Recognition of a bacterial response regulator by a nanobody

The target was a response regulator from Pseudomonadota, possibly a single domain of the full protein. Its site combined two helical stretches, running from proline, glutamine and leucine to a lysine on one side and offering valines, threonine and aspartate on the other, with a glycine-rich loop. No experimental measurements were used; all structures and binding effects were computational predictions.

Target sequence: MSLNRIIGGTESILVVEDDRLVREHLVARLEEMGYRVTAAETGPQALNALKQTPDIDLLLTDMVLPGGMKGRVLADTARGVLRDLKVLFTSGYSENAIVHPGRLDPGVELLGKPYRRDQLAAKVRKVLDKV

Starting nanobody: QVQLQESGGGLVQAGGSLRLSCAASGSISKFIFTGWYRQAPGKEREFVAAIIGDGITAYADSVKGRFTISRDNAKNTVYLQMNSLKPEDTAVYYCAVIDPRSPDYMYWGQGTQVTVSS

Folding the sequences together gives this model.
């Protein structure tokens, strides 16, 4: 059976989501799982957060962000600063249909919307546990 | 609004060098992010190099040791020195900045073409 009813951890996660209600809900869920969460609304805010919080383990970002910096560009830039940074993209249905599973780089995963709490917990653990 | 103008692109043989320049309309020493990105035909725009805040530099693995980002605050210009160029470096190179007056937005230049022949 499940080893723990709630999968979680103590790692540091930077959440990037422009919708306030979605962002607050996501932060609350991750904090309930034990993670230390930093939140940002845009790519530029996220880069500033990475500079000020260098122990971020996971970037959890929407593929589509306002402010002229898309999630892929943000993730590429962030990994240039923090080489070992793990990335979990969230994407909507139409983006899932376009984003072919091809090959994602090691330490990068995708979570399609909508998702359940247990799917979030599992995917976060999966990407954080990759070597 | 921040205006960016790239220059220095061109055609060069493999193994050669180019220096790209990006002139900014604001005080470049005050930008919280200044970077270079590139896009090859049919590919996604990818990160190349950046200066973050007061001088922390970052590079994509594919260019480390070959490319050097620097800036000249007096000229409000950021540079990308590209050495040991390979055909795989062929792309349009874009300058990008985050202005502290608009910290939620990244400004992009128009791009300059770099072509490396084998």
């Amino acid at each position: 059976m499940s080893l723990n009813r709630i999968i979680g951890g103590t790692e540091s996660i930077l959440v990037v989501e422009d919708d306030r209600l979605v962002r607050e809900h996501l932060v609350a869920r991750l904090e309930e799982m034990g993670y230390r969460v930093t939140a940002a609304e845009t790519g530029p805010q996220a880069l500033n957060a990475l500079k000020q919080t260098p122990d971020i383990d996971l970037l959890l970002t929407d593929m589509v962000l306002p402010g002229g910096m898309k999630g892929r560009v943000l993730a590429d830039t962030a990994r240039g600063v923090l080489r070992d940074l793990k990335v979990l993209f969230t994407s909507g249905y139409s983006e899932n249909a376009i984003v072919h599973p091809g090959r994602l780089d090691p330490g990068v995963e995708l979570l399609g919307k909508p998702y359940r709490r247990d799917q979030l917990a599992a995917k976060v653990r999966k990407v954080l546990d990759k070597v | 609004q921040v205006q960016l103008q790239e220059s220095g692109g061109g055609l060069v043989q493999a193994g050669g060098s180019l220096r790209l320049s990006c002139a900014a309309s604001g005080s470049i020493s005050k930008f919280i992010f200044t970077g270079w990105y590139r896009q090859a035909p049919g590919k996604e725009r990818e990160f190349v190099a950046a200066i973050i805040g007061d001088g922390i530099t970052a590079y994509a693995d594919s260019v480390k040791g070959r490319f050097t980002i620097s800036r000249d605050n007096a000229k409000n210009t950021v540079y990308l020195q590209m050495n040991s160029l390979k055909p795989e470096d062929t792309a349009v190179y874009y300058c990008a900045v985050i202005d502290p007056r608009s910290p939620d937005y990244m400004y992009w230049g128009q791009g300059t073409q770099v072509t490396v022949s084998s």

Residues are numbered sequentially along each chain, not by an antibody scheme. At the outset, the nanobody's F33 in CDR1 lay against target L47 and T77, while framework residues Y37, F47 and W108 covered target V73, D76, T77 and G80. CDR2 faced target K51, G80 and V81, and CDR3 reached from target T42 to the G67–M69 loop. Every mutation was made in the nanobody, and each mutant was compared with its parent, the best design up to that point.

The D104E mutant was predicted to be a far weaker binder than the parent. In CDR3, D104 had rested against target T42 and hydrogen-bonded to Q45, whereas the mutant could not be placed reliably on the target. Glutamate keeps the charge and adds only a methylene group, and the contacts did not explain so large a loss.

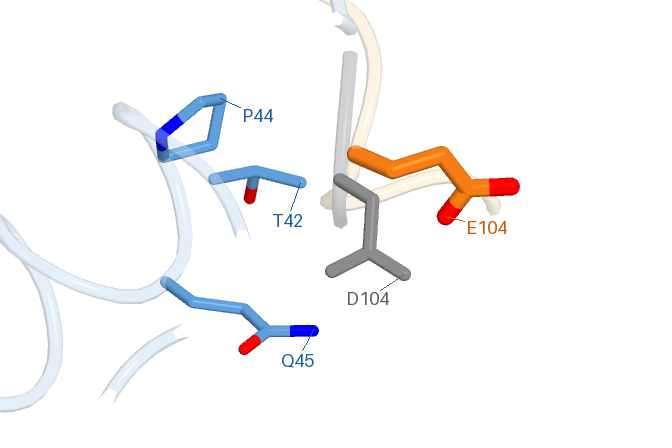
D104E overlaid on the parent's pose near target T42, P44 and Q45, with the old side chain gray, the new one orange and target residues blue. These views use one predicted model apiece and draw its polar contacts as dashes; the discussion ignores those that don't recur across predictions.

Against the target, the Y59F/I98T mutant was predicted to perform worse than the parent. Y59 in CDR2 had only grazed target G80, while I98 in CDR3 had lain against P44. No dependable binding geometry emerged. A smaller, more polar threonine may have covered the proline ring less well, although the loss of the tyrosine hydroxyl could also have contributed.

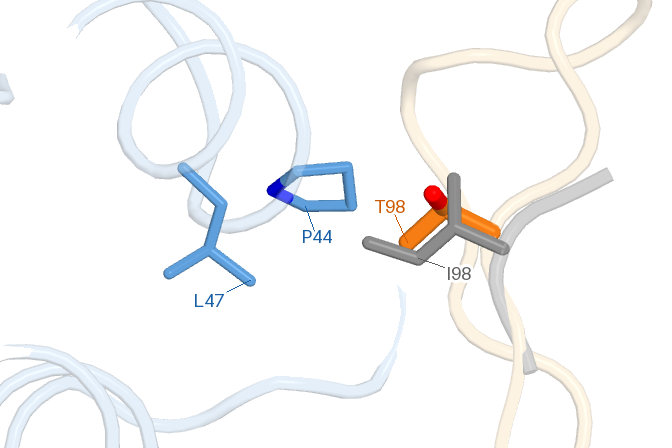
I98T beside target P44 and L47.

The I52L mutation decreased the predicted affinity. I52 in CDR2 had touched target K51 and V81, and with leucine the arrangement of the complex became uncertain. The two side chains are isomers of similar hydrophobicity, which suggested that shape mattered here.

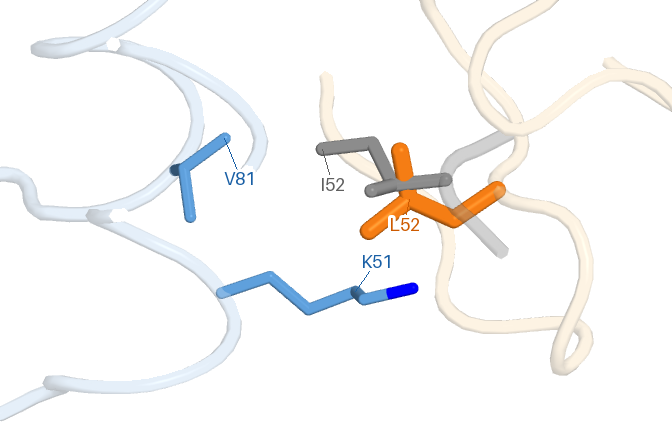
I52L overlaid on the parent's pose, with target K51 and V81.

With I52F/P103Q, the nanobody was computed to be a far stronger binder and became the new parent. F52 retained the contacts with target K51 and V81, and the neighboring nanobody residue D54 gained a salt bridge to K51. In CDR3, Q103 brushed target P44 and Q45 as proline had, and also N48. Contacts of nanobody A58 with target G80 and of D104 with T42 were lost. An aromatic ring can cover both a valine and the aliphatic stem of a lysine, a plausible source of the gain, but removing the proline may also have helped.

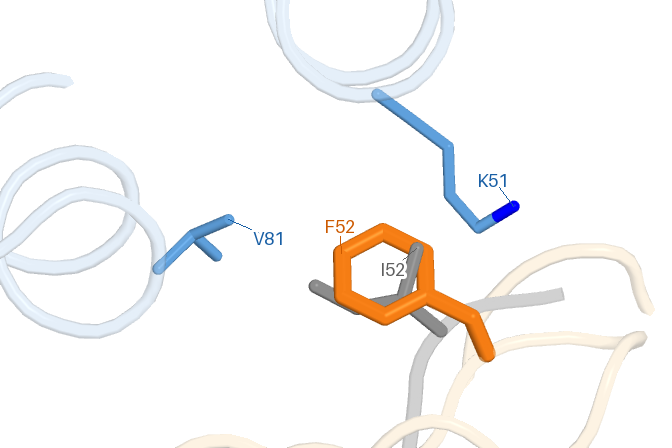
I52F with target K51 and V81.

The Q103L/M106F mutant performed better in the predictions and was carried forward. Where glutamine had made only glancing contacts, L103 settled against target Q45 and N48 and formed a backbone hydrogen bond to T42. F106, also in CDR3, preserved methionine's backbone hydrogen bond with target G67 and its contact with M69. Nanobody I32 and I98 gained contacts with target N48 and L47, respectively, while W108 lost its contact with V73. The larger visible change was at 103, though neither mutation was tested alone.

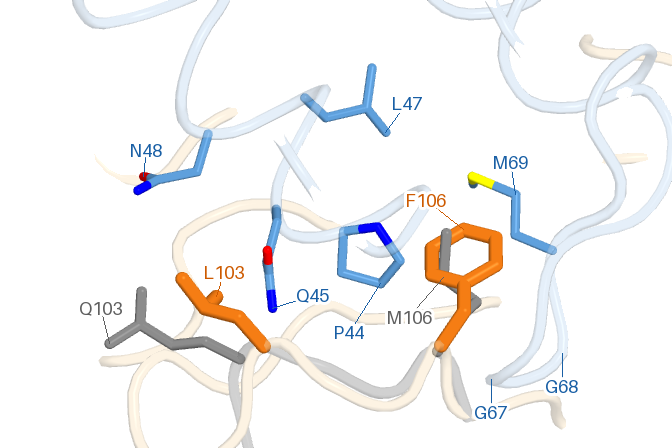
Q103L and M106F with target P44, Q45, L47, N48 and G67–M69.

Introducing L103D/F106I sharply decreased the predicted affinity. D103 made no persistent contact in place of those leucine had made, and nanobody I98 lost target L47. By contrast, I106 kept the bond to target G67 and touched both G68 and M69. This pointed to position 103, where a short, strongly hydrated carboxylate would be a poor replacement for leucine, without excluding a cost at 106.

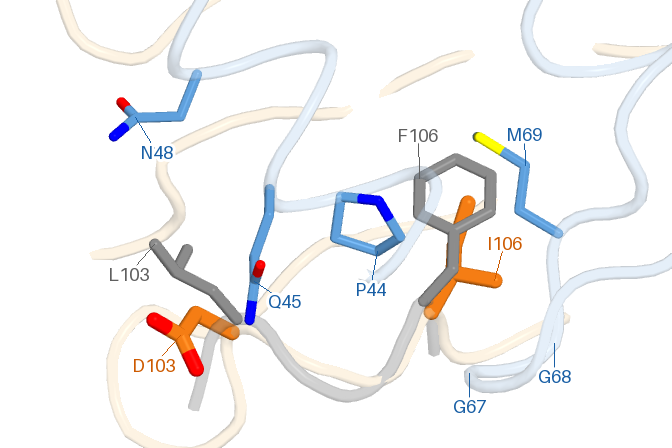
L103D and F106I with target P44, Q45, N48 and G67–M69.

The Y105S/F106Q mutant was predicted to be a far weaker binder, and its position on the target was unresolved. In the parent, Y105 had leaned on target G67, and F106 had bonded to that glycine and covered M69. Glutamine could in principle make the same backbone bond, so the loss of nonpolar surface against the loop was a likelier cause.

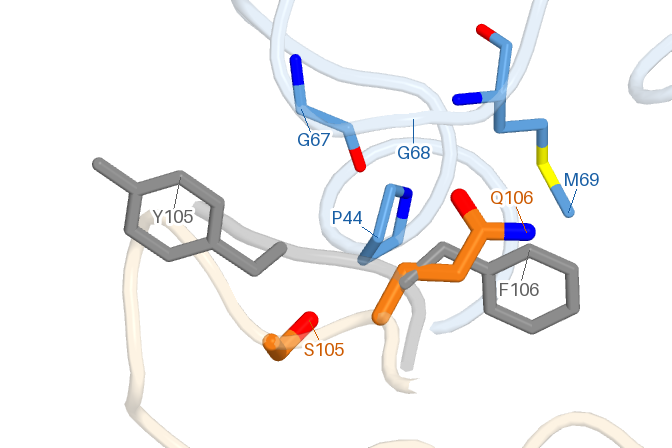
Y105S and F106Q overlaid on the parent's pose, with target P44 and G67–M69.

The D99R mutant also performed far worse than the parent in the calculations. Neither side chain at this CDR3 position made a lasting contact with the target, so the contacts offered no explanation. The charge reversal may have disturbed the loop's own conformation.

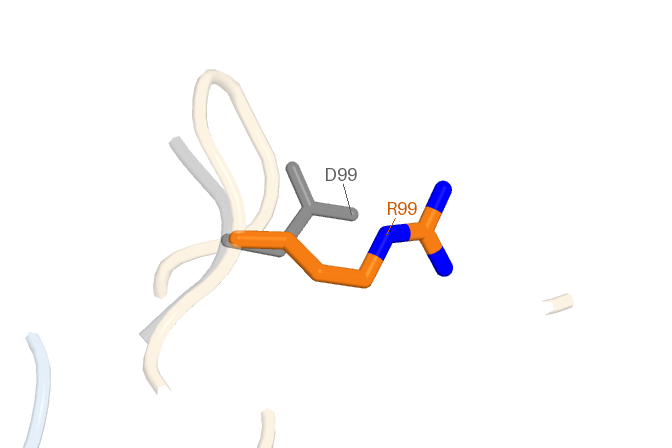
D99R, with no target residue close enough to be drawn.

Together, F52E/I98Y greatly decreased the predicted affinity and left no well-defined complex. F52 had covered target K51 and V81, and I98 had touched P44 and L47. Although glutamate might pair with the lysine, it would set a charge beside the valine, and tyrosine may have been too bulky at 98. Either could have been responsible.

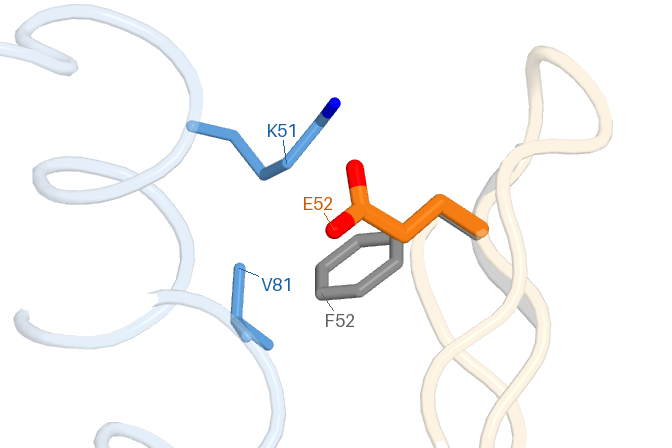
F52E overlaid on the parent's pose, with target K51 and V81.

Carrying D54E/L103F/D104L/F106L, the nanobody was computed to be a far weaker binder, with no reliable placement. The mutations altered the partner of target K51 at 54, the contacts with T42, Q45 and N48 at 103, the hydrogen bond to Q45 at 104, and the contact with G67 and M69 at 106. Several were chemically conservative, but their individual costs could not be separated.

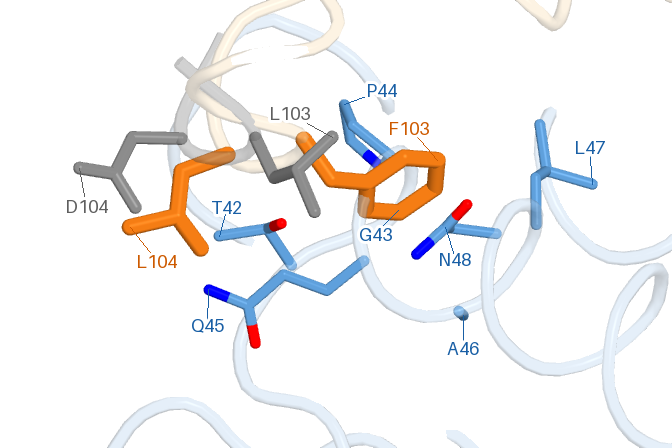
L103F and D104L overlaid on the parent's pose, with target T42 through N48.

The I56S/Y105P mutant was expected to perform far worse than the parent, and its binding mode was unclear. I56 in CDR2 had been at the fringe of target K51, while Y105 had rested on G67. Proline restricts the backbone, and at 105 it may have distorted the segment that presented F106 for hydrogen bonding. An effect of the serine remained possible.

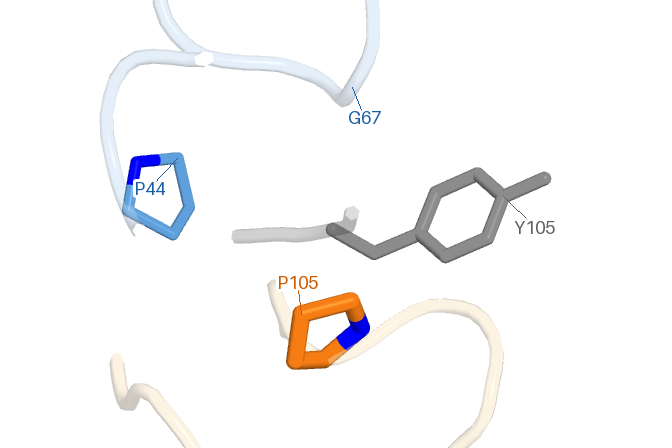
Y105P overlaid on the parent's pose, with target P44 and G67.

The I32F mutation increased the predicted affinity, and this mutant became the parent. In CDR1, isoleucine had touched target N48, whereas phenylalanine reached L47 as well, a contact that nanobody I98 gave up. Elsewhere, nanobody F47 gained a backbone hydrogen bond to target D76, D61 met R83, and L103 met P44. Since this was a single mutation, the gain belonged to F32, whose ring probably covered the helix more fully and helped seat the rest of the interface.

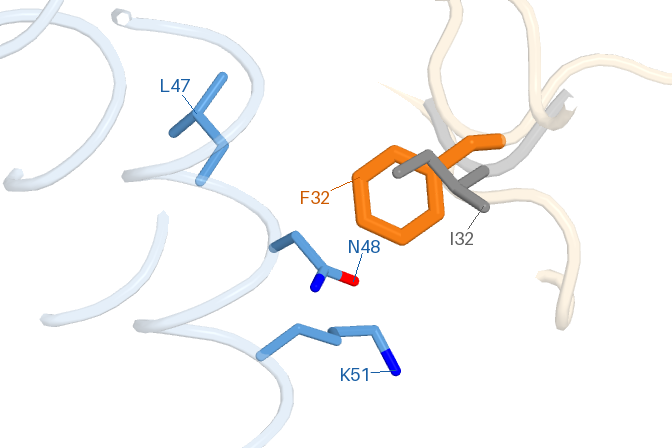
I32F with target L47, N48 and K51.

The D104K mutant was predicted to be comparable to the parent, which was retained. The hydrogen bond to target Q45 disappeared, lysine only skimmed T42, P44, P66 and G67, and nanobody D61 lost target R83. In this background, neither that bond nor the negative charge appeared essential, so the earlier glutamate result could not be read as a general need for aspartate.

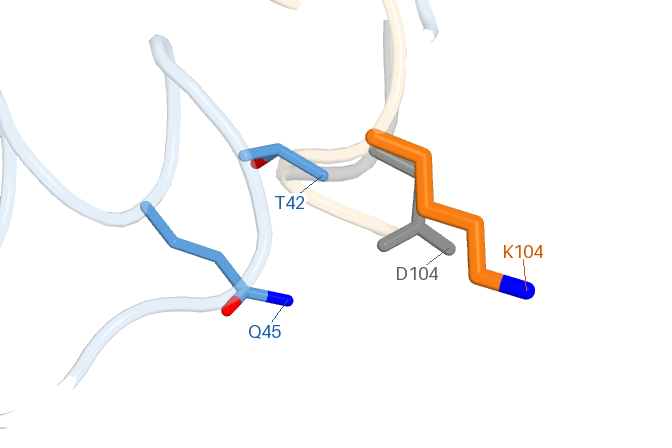
D104K with target T42 and Q45.

The K30S/Y105L mutant performed on par with the parent in the predictions and was not kept. Position 30 in CDR1 made no sustained contact with either side chain. L105 lay against target G67 as tyrosine had, while nanobody D61 again lost target R83. An aromatic ring thus seemed unnecessary at 105.

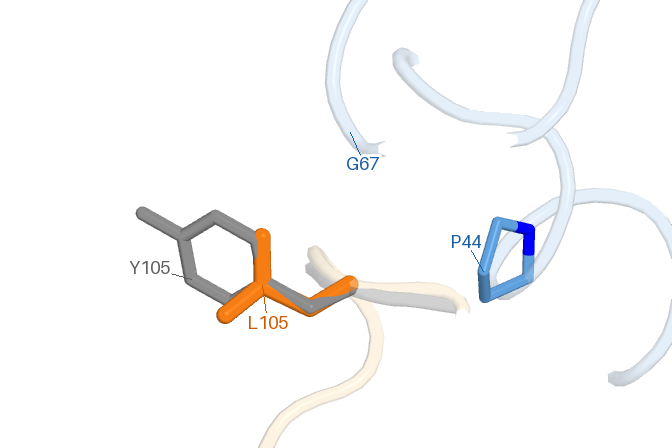
Y105L with target P44 and G67.

The I56E/A58Y/P100R/Y105L mutations increased the predicted affinity and were retained. Where isoleucine had scarcely reached target K51, E56 formed a salt bridge with it, alongside that of nanobody D54. In CDR2, Y58 extended alanine's contact with target V81 to G80, whose lack of a side chain lets a ring approach the helix closely. R100 in CDR3, like proline, stayed out of regular contact, and L105 kept its contact with target G67. The CDR2 mutations were the likeliest contributors, though neither was isolated.

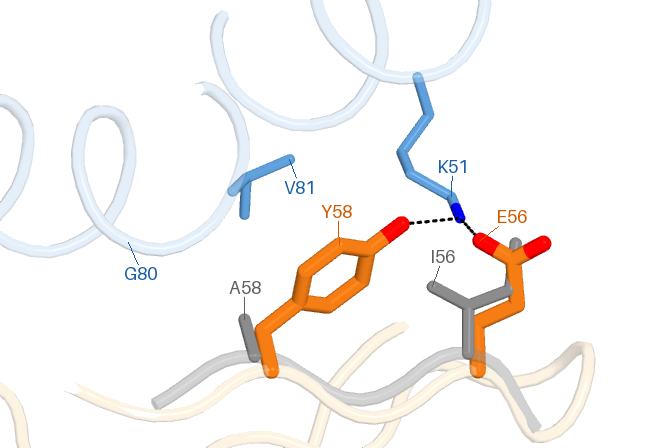
I56E and A58Y with target K51, G80 and V81.

This mutant was the best design overall, predicted to bind far better than the starting nanobody through a confidently modelled interface. It carried I32F/I52F/I56E/A58Y/P100R/P103L/Y105L/M106F.

Final nanobody: QVQLQESGGGLVQAGGSLRLSCAASGSISKFFFTGWYRQAPGKEREFVAAIFGDGETYYADSVKGRFTISRDNAKNTVYLQMNSLKPEDTAVYYCAVIDRRSLDLFYWGQGTQVTVSS

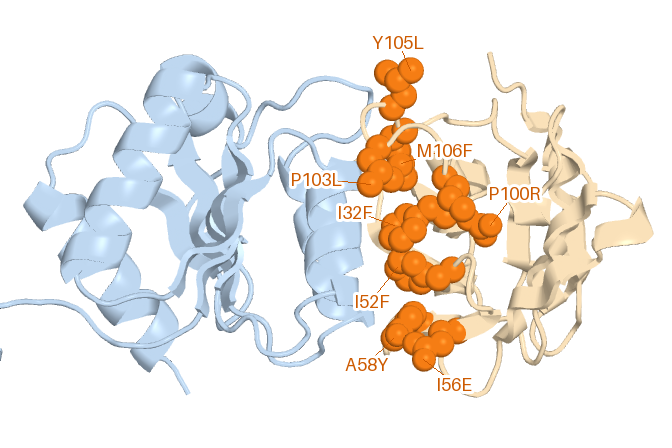
The final complex, with the target pale blue, the nanobody pale orange and side chains that differ from the start as orange spheres.

For this target, the predictions favored broad nonpolar coverage of the helices: nanobody F32 and F33 over target L47, F52 and Y58 around V81, I98 against P44, and L103 along P44, Q45 and N48. Acidic residues at nanobody 54 and 56 complemented target K51. The target's G67–M69 loop suited hydrophobic residues at nanobody 105 and 106, with backbone hydrogen bonding at 106, while the unmutated framework residues Y37, F47 and W108 held the surface around target V73, D76 and T77.

The predictions argued against leucine at nanobody 52, arginine at 99 and, in the starting background, glutamate at 104. With less certainty, because the mutations came in combination, they also disfavored acidic residues at 52 and 103, threonine or tyrosine at 98, proline at 105, and polar replacements at 105 and 106 together.